Redesigning a minibinder for an ArsR family regulator

The target is an ArsR family transcriptional regulator from Acidipropionibacterium acidipropionici.

Target sequence: MSDAKGTPSDDDLVFKALASPVRRQILDLLKESPRTTGEVCAKVQGLDRTTVLQHLRVLERAGIVNGDKVGRQRRLTLAPLPIKRIYDRWIGDYARAAVDLLESLGQ

Starting binder, 65 residues: SSEEFDAQLEVLSAFAVMMENGDREEVERFAREFEERARETESPEVREIYRSGAAVLKAWLRANQ

The two are predicted to dock like this:
Amino acid sequence: MSDAKGTPSDDDLVFKALASPVRRQILDLLKESPRTTGEVCAKVQGLDRTTVLQHLRVLERAGIVNGDKVGRQRRLTLAPLPIKRIYDRWIGDYARAAVDLLESLGQ
Amino acid sequence: SSEEFDAQLEVLSAFAVMMENGDREEVERFAREFEERARETESPEVREIYRSGAAVLKAWLRANQ
Repeated sequence: MSDAKGTPSDDDLVFKALASPVRRQILDLLKESPRTTGEVCAKVQGLDRTTVLQHLRVLERAGIVNGDKVGRQRRLTLAPLPIKRIYDRWIGDYARAAVDLLESLGQ
Repeated sequence: SSEEFDAQLEVLSAFAVMMENGDREEVERFAREFEERARETESPEVREIYRSGAAVLKAWLRANQ
């Protein structure tokens, strides 16, 4: 199936980015502080630099990590807006559906 | 706030794990963790984020017994 309707949405990109244990480890590091690409590579044990860079590209494409050039290095920070937007939409809709179900059962 | 953002990210990460493979034990651990964090925070906003996250995970557990 190759039609345009199969293209992932922005929300799908975020959820797929969050599904990887390695990418969640990277996000945990960035919660503590902004870090350079080199610092992330050094802290993520067991993966070579190329693989870590691929994970970082997934996080950046999903919009949940930003990179700024600082001298010859790239500083990585968490981007809160996409997370906040998705949370508000997803949780609000799901919570309302759960309440509606409870009300339909004679509440 | 940065505490609210952290909570939102944690909740969405748990949902991503739930949707990816649906390991019941892992989802149960997330739900328990979020309930504990909801009890511990002094922030009403953060408490609601964790309670809502836990509620979704519990609903999933009931539906996928």

All structures and binding effects here are computed rather than measured, so however plausible, they remain predictions.

Round 1 tests L9E/E10N/V56A, which seems to leave predicted complex formation unaffected relative to the parent sequence, the best design so far. In the binder's first helix, L9 lies against target L27, K31 and I83, while E10 forms a salt bridge with K31. E9 takes over that bridge as N10 all but lets go, but it loses L27 and sits near the like charge of target D28. In the third helix, A56 keeps target Y94 and adds A95. Gains and losses may cancel, and the parent stays.

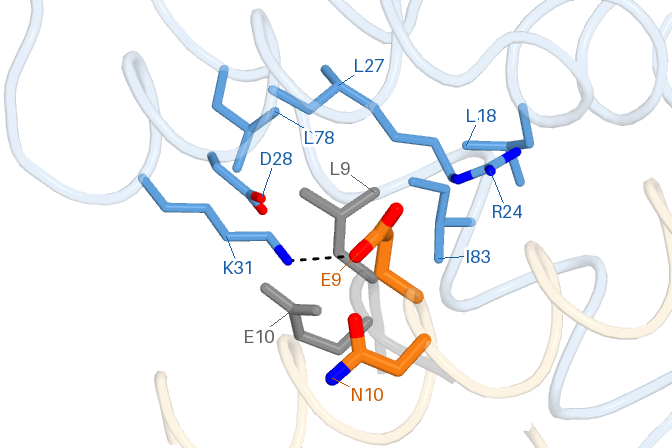
L9E and E10N near target L27, D28, K31 and I83, with old side chains in gray, new ones in orange and target residues in blue. Throughout, dashed lines are the polar contacts of just the one model drawn; a bond that most other predictions lack is treated as absent in the text.

Round 2 brings Q8M, and predicted binding is essentially unchanged. Methionine rests against target K84 and Y87 just as glutamine does, suggesting that this spot gains little from a greasier side chain. Q8 stays.

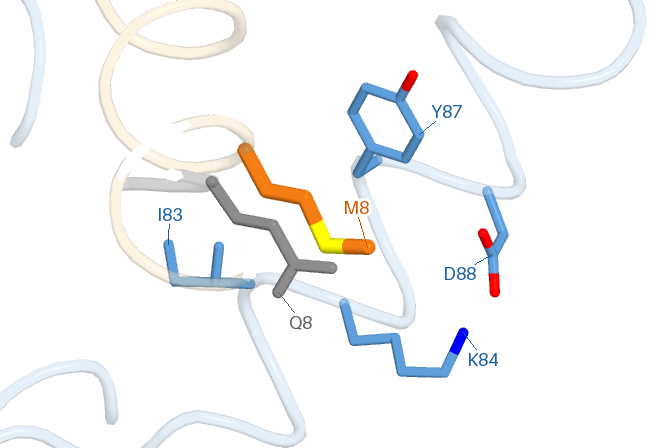
Q8M beside target I83, K84, Y87 and D88.

Round 3 evaluates A16I/I49M/S52F, and the result is a much looser binder in the model. I16 meets the same target residues as alanine (F15, L18 and A19), and M49 keeps target Y87. F52 reaches target A95 and V99, whereas serine only grazes Y87 and I91. The binder shifts, and its L12 loses target F15 and Y87. Added bulk may be displacing it, though no single substitution can be blamed. None is kept.

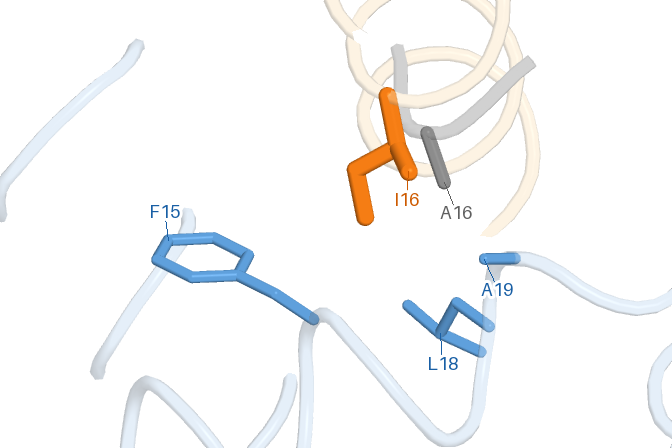
A16I beside target F15, L18 and A19.

In round 4, L12W severely hinders predicted binding. The binder's L12 nestles among target F15, I83, I86 and Y87, and with tryptophan there, no reliable complex emerges. The large ring probably cannot fit this hydrophobic pocket, and it is rejected.

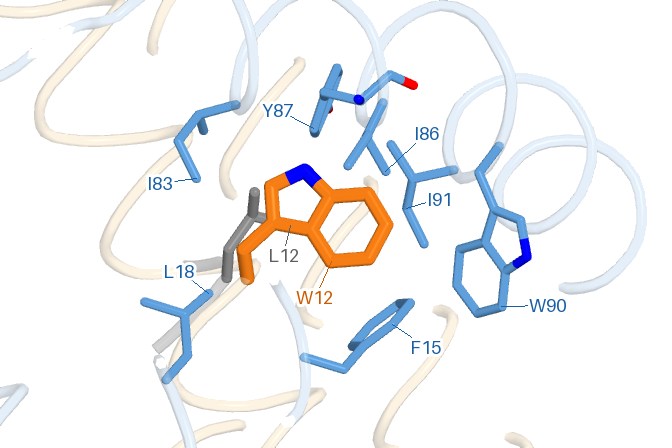
L12W among target F15, I83, I86, Y87 and W90.

With E10D/A16D/A59N in round 5, binding is expected to fall sharply. D10 loses the salt bridge to target K31, D16 only brushes target F15 and A19, and N59, like the alanine before it, makes no lasting contact. A carboxylate facing a nonpolar patch at position 16 is a plausible cost, since it must shed water without finding a partner. The parent stands.

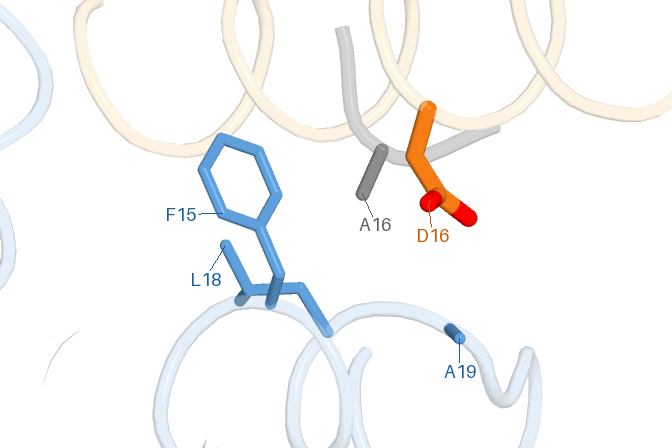
A16D facing target F15, L18 and A19.

The F5K/E20N change in round 6 seems to hurt predicted binding badly. The binder's F5 covers target L78, P80 and I83, but lysine holds only P80, and binder L12 also loses I83. N20 touches target A19 as glutamate does. The lost hydrophobic cover is the likelier cause, though the two substitutions are not tested apart. Both are dropped.

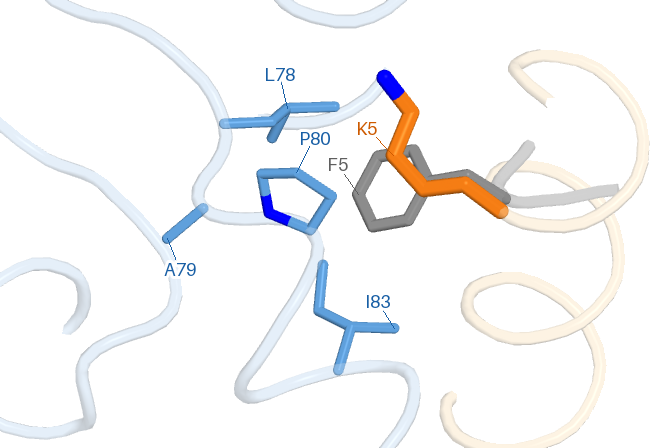
F5K near target L78, A79, P80 and I83.

In round 7, V56I appears to make little difference to modelled complex formation. Isoleucine adds target I91 and A95 to valine's contact with Y94, while binder Q8 and M19 lose target K84 and W90, respectively. Touching more residues locally need not improve the whole interface, and V56 stays.

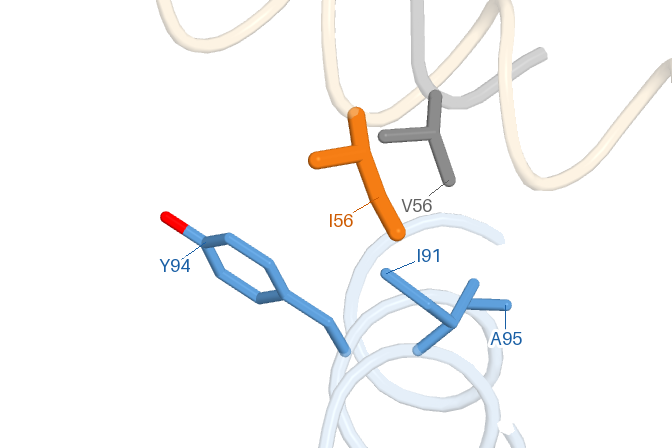
V56I beside target I91, Y94 and A95.

Round 8 tries A16E/V17A, and predicted binding deteriorates. E16 still reaches target F15, L18 and A19, but brings a charge to that nonpolar surface, which may explain the decline. A17 gives up valine's faint contact with target R24. Neither carries forward.

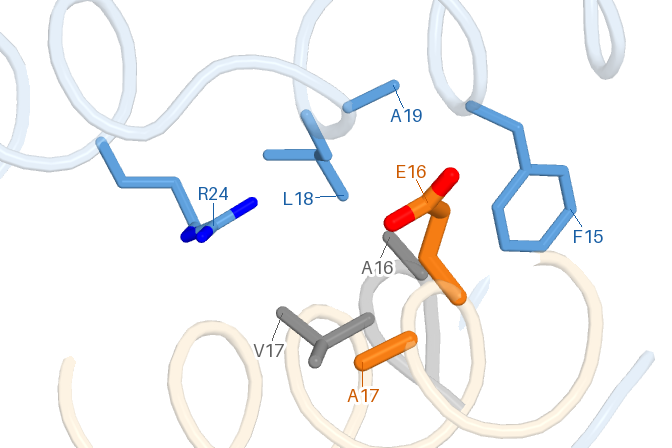
A16E and V17A near target F15, L18, A19 and R24.

Next is E10F/A16L in round 9, modelled as a far looser binder than the parent sequence. F10 gives up the salt bridge with target K31 and finds no stable partner. L16 keeps target F15 and L18 but loses A19, and binder L12 loses target F15. Leucine suits the patch chemically, so crowding may be the trouble, along with the missing bridge. The pair is discarded.

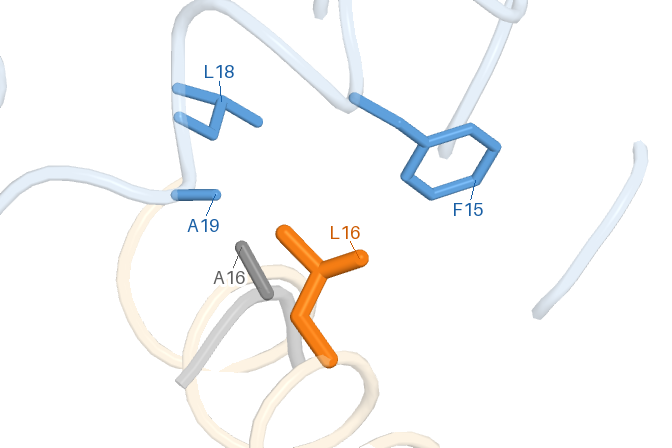
A16L against target F15, L18 and A19.

In round 10, F15L/A16F/V56S strongly hinders computed binding. In the parent, binder F15 touches target I91, A16 faces the patch around target L18, and V56 touches target Y94. The variant has no dependable placement, so there are no new contacts to inspect. A ring at position 16 may be too large, but the other two substitutions also remove hydrophobic surface. The parent remains.

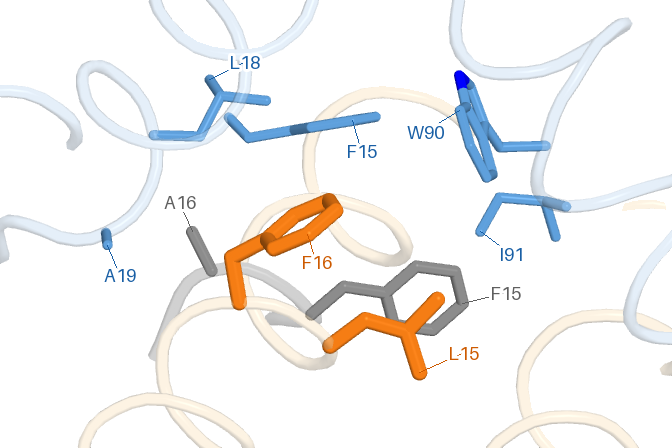
A16F and F15L near target F15, L18, A19, W90 and I91.

Once L9F/L12Q/F15W is introduced in round 11, binding is expected to drop steeply. Again the model cannot settle on a complex. Glutamine puts a polar amide where leucine fills the pocket by target I83 and I86, while binder positions 9 and 15, which face target L27 and I91 respectively, both grow. Any of these could be responsible, and none is retained.

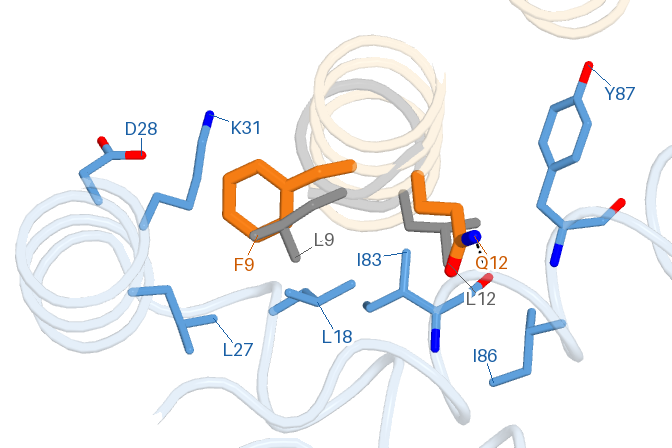
L12Q and L9F near target L27, K31, I83, I86 and Y87.

Round 12's E10D/V56M/A59L seems to help predicted binding. Whereas A59 has no lasting contact, L59 reaches target A98, L101 and L102, and M56 spans target Y94 and A95. D10 holds the salt bridge with target K31 this time, though close to the like charge of D28. The new hydrophobic contact at position 59 is the most appealing explanation, but it is not isolated. All three enter the parent sequence.

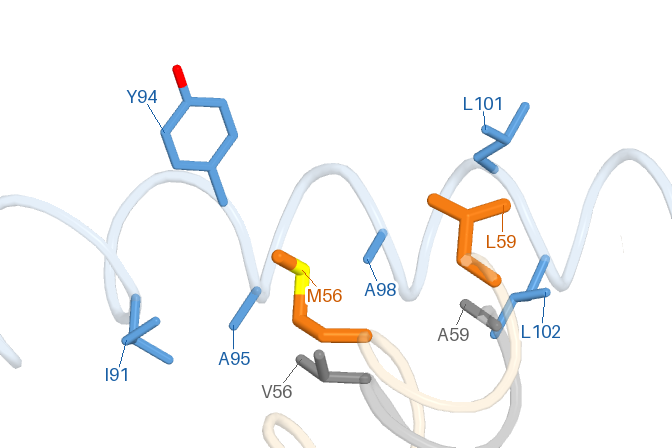
V56M and A59L along target Y94, A95, A98, L101 and L102.

Relative to this new parent, D6F in round 13 seems to favor complex formation in the model. Both aspartate and phenylalanine lie against target K31. A ring can cover the nonpolar stem of a lysine, but the contacts do not explain the gain. F6 carries forward.

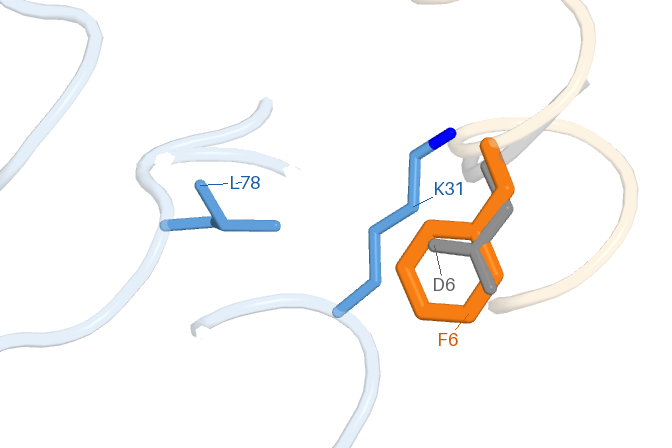
D6F near target K31 and L78.

Round 14 introduces A16D/A55L, and predicted binding deteriorates drastically. In the parent, binder A16 meets target F15, L18 and A19, and A55 meets target A98 and V99. The variant yields no trustworthy complex. Both alanines probably mark places where the two proteins approach closely, leaving little room for charge or bulk. Both are preserved.

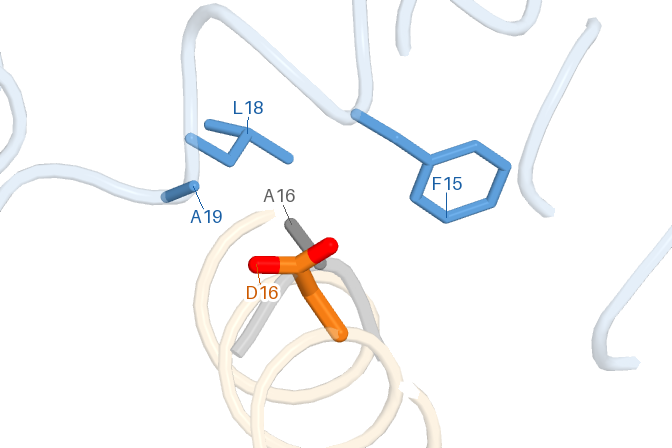
A16D next to target F15, L18 and A19.

Round 15 evaluates F6D/L12V, which is predicted to bind more tightly than the parent sequence. The restored D6 still touches target K31. V12 keeps target I83, I86 and Y87 while giving up F15 and I91, and binder E20 now reaches target F15 and K16. The variant differs from the round 12 design only by L12V and outranks it too, so valine earns credit. Perhaps a smaller hydrophobic side chain lets the helix settle more comfortably. This becomes the parent.

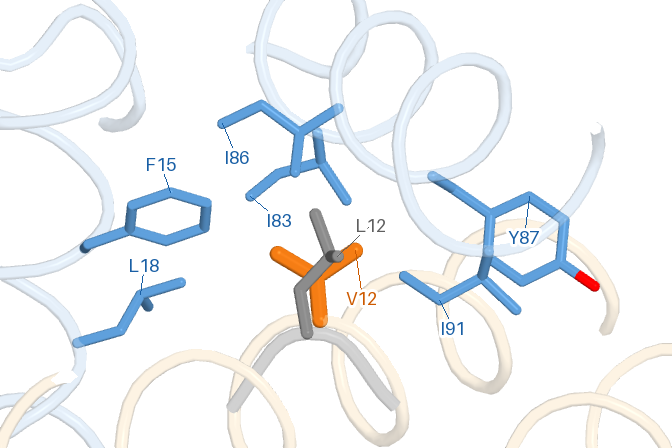
L12V among target F15, I83, I86, Y87 and I91.

In round 16, S52H is about neutral for predicted binding. Serine skims target Y87, I91 and A95, and histidine makes fuller contact with A95. Elsewhere, binder E26 gains a salt bridge with target R24, but L59 loses target L102. The trade seems even, and S52 stays.

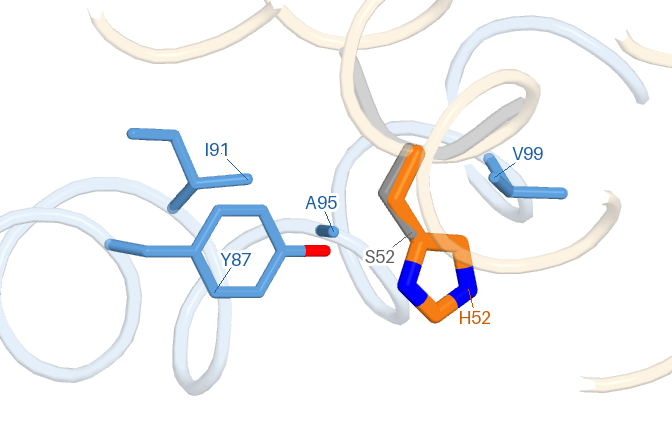
S52H near target Y87, I91, A95 and V99.

The best design overall comes from round 15. It carries E10D/L12V/V56M/A59L relative to the start and is predicted to bind far better, with a confidently modelled interface.

Final binder: SSEEFDAQLDVVSAFAVMMENGDREEVERFAREFEERARETESPEVREIYRSGAAMLKLWLRANQ

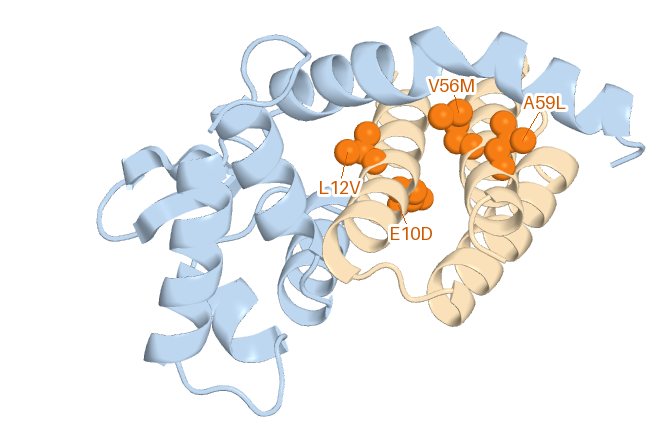
The final complex, with the target in pale blue, the binder in pale orange and side chains that differ from the start as orange spheres.

The predictions favor a largely hydrophobic interface built from the binder's first and third helices. In the first, binder F5 covers target L78, P80 and I83, L9 lies against target L27, K31 and I83, and V11 and F15 meet the surface formed by target Y87, W90 and I91. Position 12 favors a compact hydrophobic residue against target I83, I86 and Y87, with valine ahead of leucine and tryptophan far behind. Alanine looks best at position 16, since every variant with something larger or charged there fares worse, although always alongside other substitutions. An acidic residue at position 10 can pair with target K31.

In the third helix, the favored design keeps I49 against target Y87 and a small A55 against target A98 and V99. It places methionine at position 56, which appears tolerant, against target Y94, and leucine at 59 against target A98, L101 and L102. The predictions argue against bulk at binder positions 12 and 16 and, less directly, against bulk at 55 and charged or polar side chains at 5, 12 and 16.